The target was the phosphohistidine phosphatase SixA from Gammaproteobacteria.

Target sequence: MLKTLWIMRHGLAESEFDTDFNRALSAVGKSQAADVAEQLIKTEVELPDNMLVSPFRRTQETAQIVHQSLAIDKPFETEDLLVHFADPHLLGDFLLAAKFEKLIVVSHMPIVARLCQYLSPDCEIYGFQTAQVVKIEFDKNGVGKVNHSYLPRV

Starting minibinder sequence: MTKYEQGMALLKKLKKAKTKEEALRVVDEIYELFKEPAADGFDPAVFLNARLQARDAVEKGKYAQAHQDLALIIMYYKKAKAIQDALRNQ

In silico complex, binder last:
Amino acid sequence: MLKTLWIMRHGLAESEFDTDFNRALSAVGKSQAADVAEQLIKTEVELPDNMLVSPFRRTQETAQIVHQSLAIDKPFETEDLLVHFADPHLLGDFLLAAKFEKLIVVSHMPIVARLCQYLSPDCEIYGFQTAQVVKIEFDKNGVGKVNHSYLPRV
Amino acid sequence: MTKYEQGMALLKKLKKAKTKEEALRVVDEIYELFKEPAADGFDPAVFLNARLQARDAVEKGKYAQAHQDLALIIMYYKKAKAIQDALRNQ
């Protein structure tokens, strides 16, 4: 049963690209991801043990930095339900039905904010900054509550 | 053939298109394949927006972008349909 979900928006991407799919994470975006990962290490009693990531290059590159920094043993996996145009209700239902306990997902606006709203009835998160992480904890009935938000300081 | 398989076949046809007009017709054929997404439980706006973006990319000569964007929609469809079906069987 899902106990804790960390929802992360990718770091700042480069402004120049051939295709949006291959748009790279910027140097600033890499610094943001490293900074937020450091905040997680300092603050969280328990760290994620699994990671799912959108197929887009900027989310993959954000995830590489975070995965390495958090020393997650299991390789992260690409999840097509994490694309920015995905249905947040289907994504939420999938995550709750899957056998994850401590999961971090790396995705995009607007779906990260919509996922928070769907999973947490009292959620006041309406948008994400680049590299922002929102932590949701679930009760025995699968009802989520936002506990904390991590913002990049760089 | 599944909608996923038909969509992938149309993506190959798009890659082989020799004119802008032919490419635009293939983009519209992909949209026709998914024009009734509510029957599969999907938001119709996703597929309409994909058609509009792909047509615009083709008009601007950005064929790799059009192909990539449509491929992402078709791959998303495959995963989303599989998960919908799995959740309905719980």

All structures and effects on binding described here were predicted by computation, not measured.

Q65M and L87V in the binder were expected to lower affinity sharply relative to the starting design. Both positions lay on the binder's fourth helix, where Gln65 had grazed target Asp18 and Thr19, and Leu87 had rested against target Asp93. The variant could not be placed reliably on the target, and the modest original contacts did not explain so large a loss.

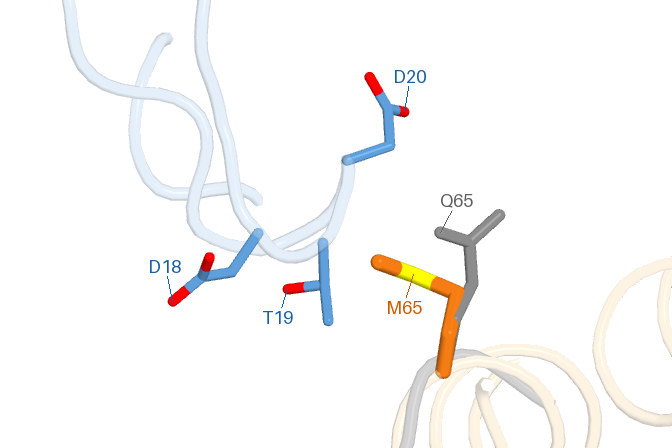
Q65M near target Asp18, Thr19 and Asp20, with the variant laid onto the earlier pose, the old side chain gray, the new one orange and target residues blue. In every panel, a dashed line is a polar contact in that particular model; some don't hold up in repeat predictions, and the text doesn't count them.

As a result of Y76I and L87R, much of the predicted affinity was lost. Binder Tyr76, midway along the same helix, had packed against target Leu81, Val83, Phe85 and Ala86 and hydrogen-bonded to the backbone of target Asp87. No dependable binding mode emerged. Isoleucine lacks both the ring and the hydroxyl, which plausibly mattered, although the arginine replacing Leu87 may also have contributed.

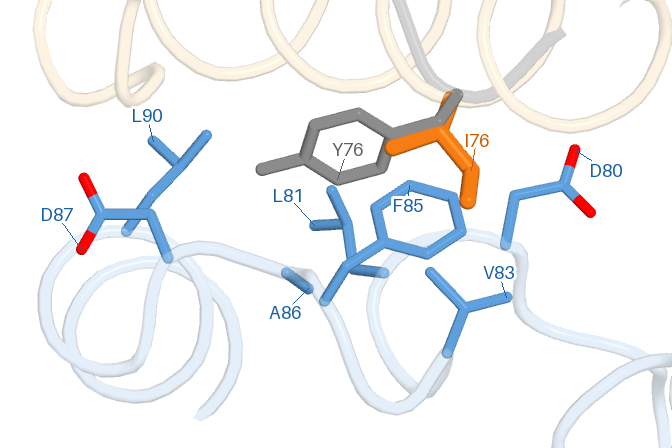
Y76I, overlaid on the earlier pose, among target Leu81, Val83, Phe85, Ala86 and Asp87.

The variant with Q68E and M75R was predicted to be better able to bind the target. Binder Gln68 had packed only against target Phe21, whereas Glu68 kept that contact, added packing against target Thr19, and formed hydrogen bonds to Thr19 and Asn22. Binder Met75 had scarcely reached target Asp80, but Arg75 lay against it and formed a salt bridge. Both mutations supplied partners for polar target groups, so either could have driven the gain. Both were carried forward in what became the best design so far.

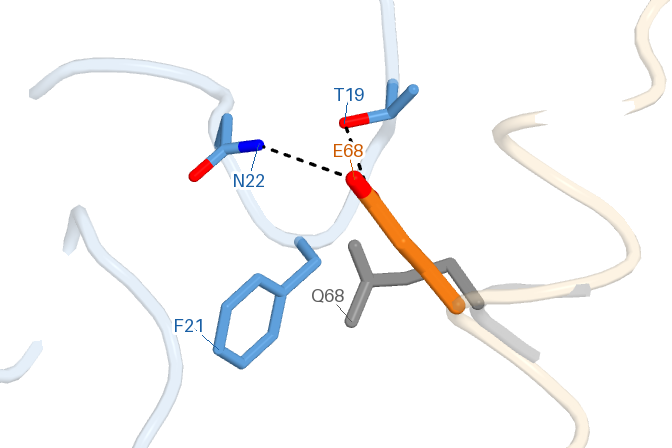
Q68E beside target Thr19, Phe21 and Asn22.

When R75K and L87E were introduced, the computed verdict was a severe impairment of binding. Binder Lys75 kept the positive charge but lost the salt bridge, only brushing target Asp80, and binder Lys79 stopped packing against that aspartate. Binder Glu87 found no lasting partner. The shorter reach of lysine and repulsion between the new glutamate and target Asp93 were both possible causes, and the variant was discarded.

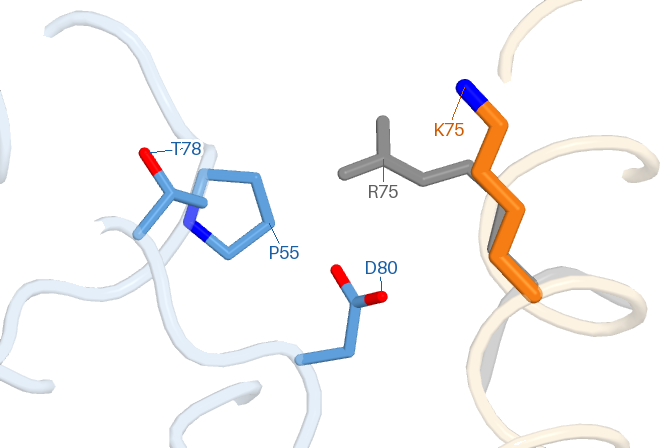
R75K with target Pro55, Thr78 and Asp80.

With I73M and Q84Y in the binder, the complex was predicted to be about as stable as before. Packing of binder Ile73 against target Phe85 dwindled to a glancing contact with methionine. Binder Tyr84, like the glutamine before it, only skimmed target Leu90, so the larger ring apparently found little to cover. Neither mutation was kept.

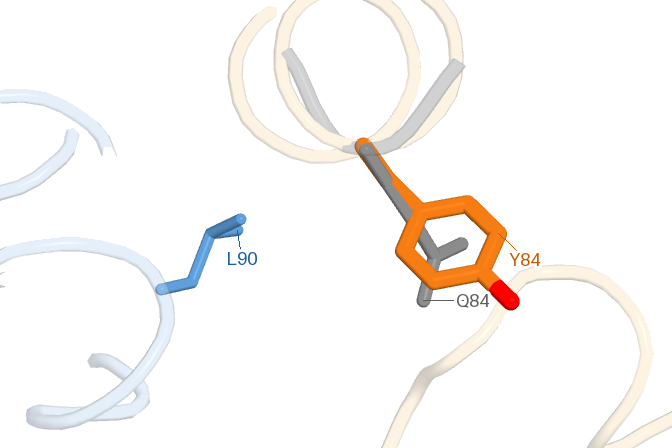
Q84Y next to target Leu90.

The next variant carried L72I and Y76K. Relative to the best design so far, its modelled affinity was greatly lowered. Binder Leu72 had sat against target Phe21 and Phe56, and Tyr76 against the hydrophobic patch around target Val83, but the variant's placement was too uncertain to assign new contacts. A charged lysine probably suited that patch poorly, and the branching of isoleucine close to the backbone may also have disturbed the fit.

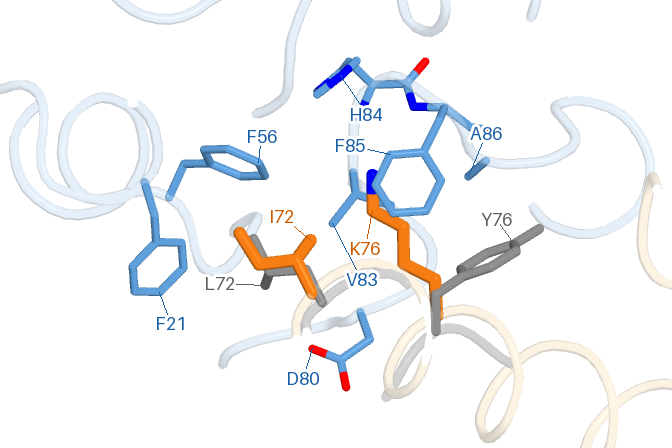
Y76K and L72I, superposed on the earlier pose, with target Phe21, Phe56, Val83, Phe85 and Ala86.

Q65F and R75K in the binder were expected to lower affinity. Binder Phe65 extended the glutamine's packing on target Thr19 to Asp18, but Lys75 again failed to form the salt bridge with target Asp80, and binder Ile83 lost contact with target Leu81. Two unfavorable variants now shared R75K, suggesting that arginine's longer reach and broad guanidinium group mattered beyond charge alone.

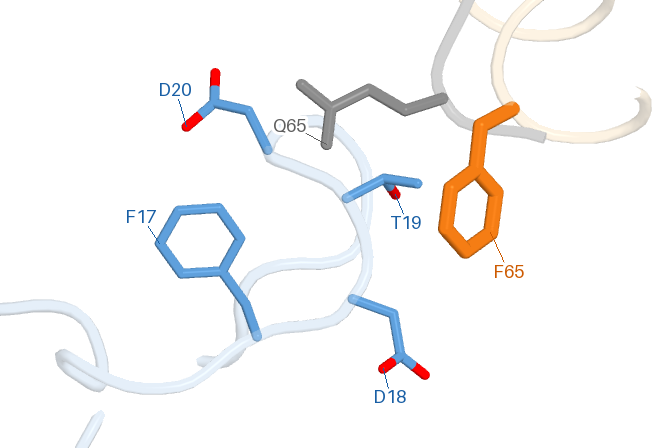
Q65F along target Phe17, Asp18, Thr19 and Asp20.

As a result of Q65V and E68K, predicted affinity fell. Binder Val65 still packed against target Thr19, but Lys68 retained only the contact with target Phe21 and gave up the hydrogen bonds to Thr19 and Asn22. Further along the helix, binder Lys79 and Ile83 lost their packing on target Asp80 and Leu81, respectively. Replacing a hydrogen-bond acceptor with a donor may have unsettled the helix's seating, though the valine's share was unknown.

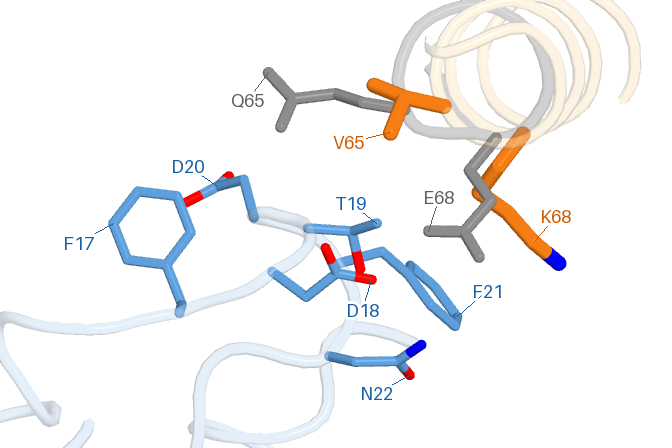
E68K and Q65V beside the target loop from Phe17 to Asn22.

The variant with E68M and L87F was predicted to be roughly as able to bind as the best design so far. Binder Met68 also gave up the hydrogen bonds while staying against target Phe21, and binder Ile83 slipped off target Leu81. Binder Phe87, however, reached target Leu90 and Ala97 as well as Asp93. Broader packing may have offset the polar losses, or those hydrogen bonds may have been dispensable. The mutations were not retained.

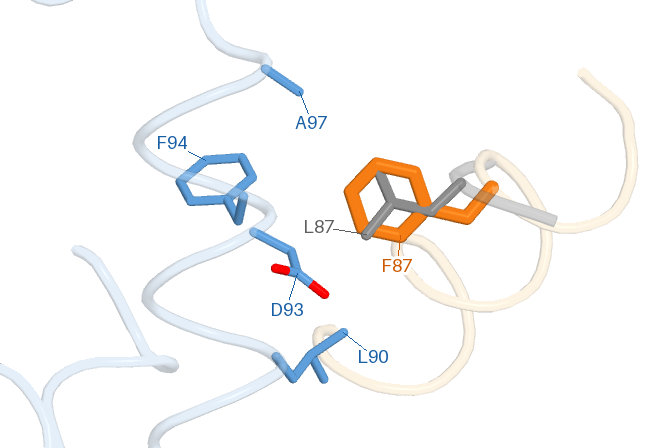
L87F with target Leu90, Asp93, Phe94 and Ala97.

When K79R and Q84R were introduced, the computed verdict was an improvement in binding. Binder Arg79 preserved the lysine's salt bridge with target Glu79 and its packing against target Asp80 and Leu81. Binder Arg84 replaced a marginal glutamine contact with packing against target Leu90 and a new salt bridge to target Asp87. That added pairing with an acidic surface offered the most visible explanation, but the mutations were not tested separately. Both were carried forward into the new best design so far.

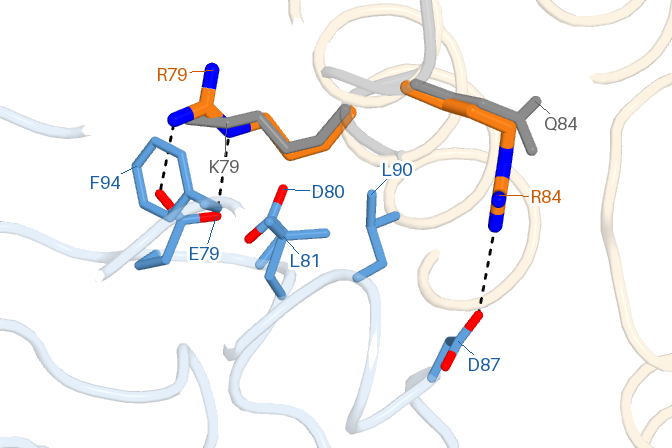
K79R and Q84R among target Glu79, Asp80, Leu81, Asp87 and Leu90.

With I73A and I83V, the complex was expected to remain about as stable. Binder Ala73 made only slight contact with target Phe85, while Val83 kept the isoleucine's packing against target Leu81, Leu90 and Phe94. Binder Glu68 gained a hydrogen bond to the backbone of target Phe21. Both positions seemed to tolerate smaller nonpolar side chains, but neither mutation was adopted.

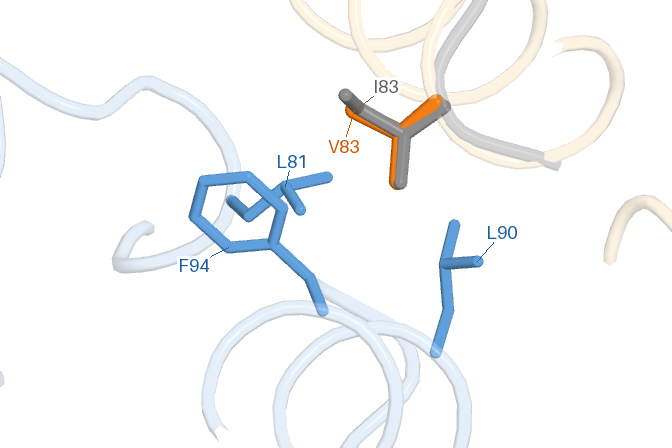
I83V facing target Leu81, Leu90 and Phe94.

Another variant combined E68K and R79E. Its predicted affinity was far below that of the best design so far. The binder took up a different pose, in which Lys68 had no stable target contact and the new glutamate at position 79 lay against target Leu90. The salt bridge to target Glu79 was gone. In the original pose this glutamate would have faced target Glu79 and Asp80, so repulsion plausibly compounded the loss of the hydrogen bonds at position 68.

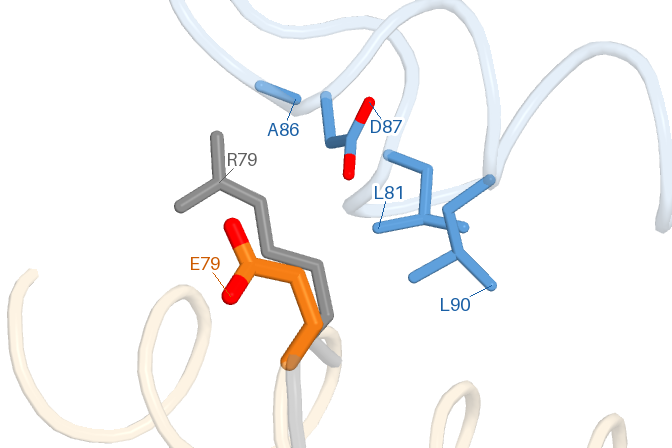
R79E near target Leu81, Ala86, Asp87 and Leu90, with the old binder laid onto the new pose.

R75Q and I83K in the binder were expected to lower affinity greatly. Neutral binder Gln75 lost the salt bridge and most of its contact with target Asp80. Binder Lys83 stayed against target Leu81 and Phe94, but left Leu90 and paired with target Glu79. Binder Arg79 switched its salt bridge from target Glu79 to Asp80 and no longer packed on Leu81. The rearranged ion pairs apparently did not compensate for losing Arg75 and placing a charge in a hydrophobic patch.

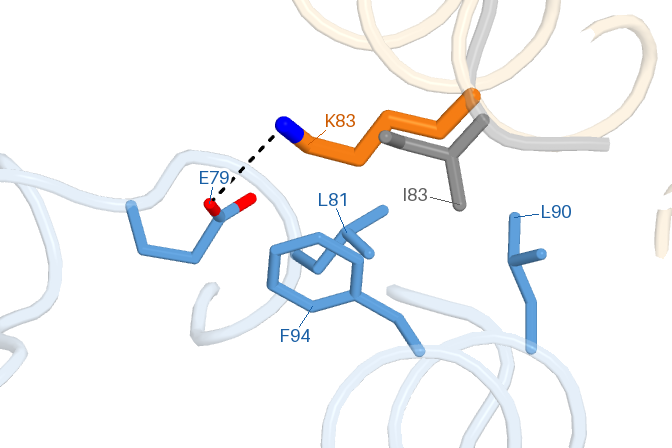
I83K with target Glu79, Leu81, Leu90 and Phe94.

As a result of R84N and Q90D, some predicted affinity was lost. The short, neutral binder Asn84 made no salt bridge to target Asp87 and hardly reached target Leu90. At the binder's C-terminus, Gln90 had only grazed target Ala97, and Asp90 made no persistent contact. The missing salt bridge seemed the likelier cause, although extra negative charge near an acidic surface could have contributed.

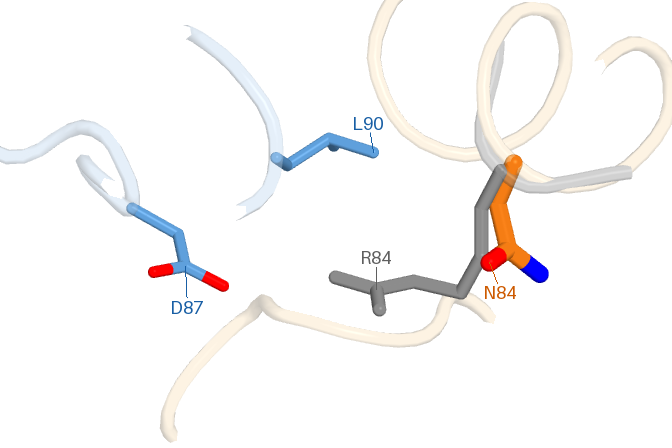
R84N beside target Asp87 and Leu90.

The variant with L72P and I83V was predicted to be less able to bind. Binder Pro72 still contacted target Phe21 and Phe56, and Val83 kept its hydrophobic partners, but binder Arg75 lost both its packing and its salt bridge with target Asp80. Because I83V had been tolerated earlier, proline was the more probable cause. It cannot donate a backbone hydrogen bond and may have distorted the helix one turn before Arg75.

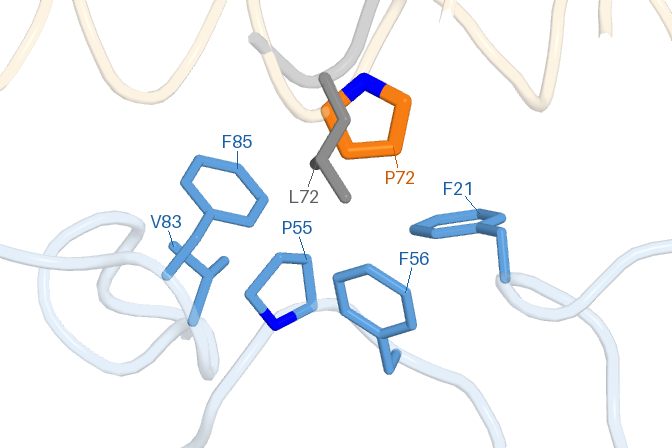
L72P with target Phe21, Pro55, Phe56, Val83 and Phe85.

When I73L and L87M were introduced, the computed verdict was little change in binding. Binder Leu73 loosened the contact with target Phe85, as methionine and alanine had. Binder Met87 remained against target Asp93 and also reached Phe94. Like phenylalanine, this sizeable nonpolar side chain appeared acceptable in place of Leu87, but the best design so far was left unchanged.

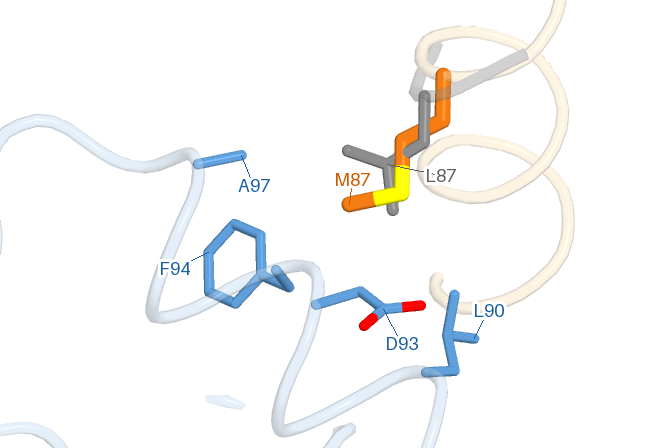
L87M near target Leu90, Asp93, Phe94 and Ala97.

With Q65K and L72Y, the complex was predicted to be less stable. Binder Lys65 kept the packing on target Thr19 but lost the hydrogen bond that Gln65 had by then formed with the backbone of target Asp20. Binder Tyr72 added target Phe85 to its contacts with Phe21 and Phe56, yet binder Arg75 again disengaged from target Asp80. The bulkier ring may have shifted the helix enough to break that salt bridge, and the variant was discarded.

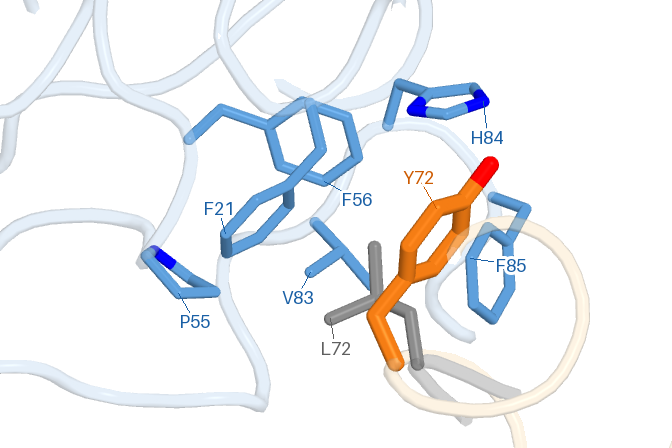
L72Y among target Phe21, Phe56, Val83, His84 and Phe85.

The best design overall carried Q68E, M75R, K79R and Q84R. It was predicted to bind better than the starting design, and its interface was modelled with confidence.

Final sequence: MTKYEQGMALLKKLKKAKTKEEALRVVDEIYELFKEPAADGFDPAVFLNARLQARDAVEKGKYAQAHEDLALIIRYYKRAKAIRDALRNQ

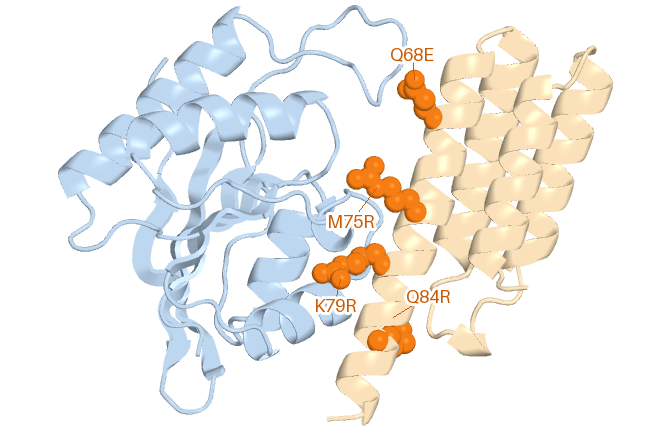
The whole final complex, with the target pale blue, the binder pale orange and side chains that differ from the start as orange spheres.

The predictions favored one binder helix laying nonpolar side chains on the target's hydrophobic patches, flanked by arginines facing its acidic residues. Binder Tyr76 covered target Leu81, Val83, Phe85 and Ala86, Leu72 met target Phe21 and Phe56, and isoleucine or valine at position 83 suited target Leu81, Leu90 and Phe94. Binder Arg75, Arg79 and Arg84 paired with target Asp80, Glu79 and Asp87, respectively. Binder Gln65 and Glu68 supplied hydrogen bonds to the target loop from Thr19 to Asn22, although methionine at 68 was tolerated alongside Phe87. Binder position 87 accepted leucine, methionine or phenylalanine, and position 73 accepted varied nonpolar residues.

Because mutations came in pairs, the substitutions to avoid remained inferences. On the binder, the predictions disfavored replacing Tyr76, Leu72 or Gln65, exchanging Arg75 or Arg84 for shorter side chains, placing lysine at 68 or 83 or glutamate at 79, and putting valine or a charged residue at 87.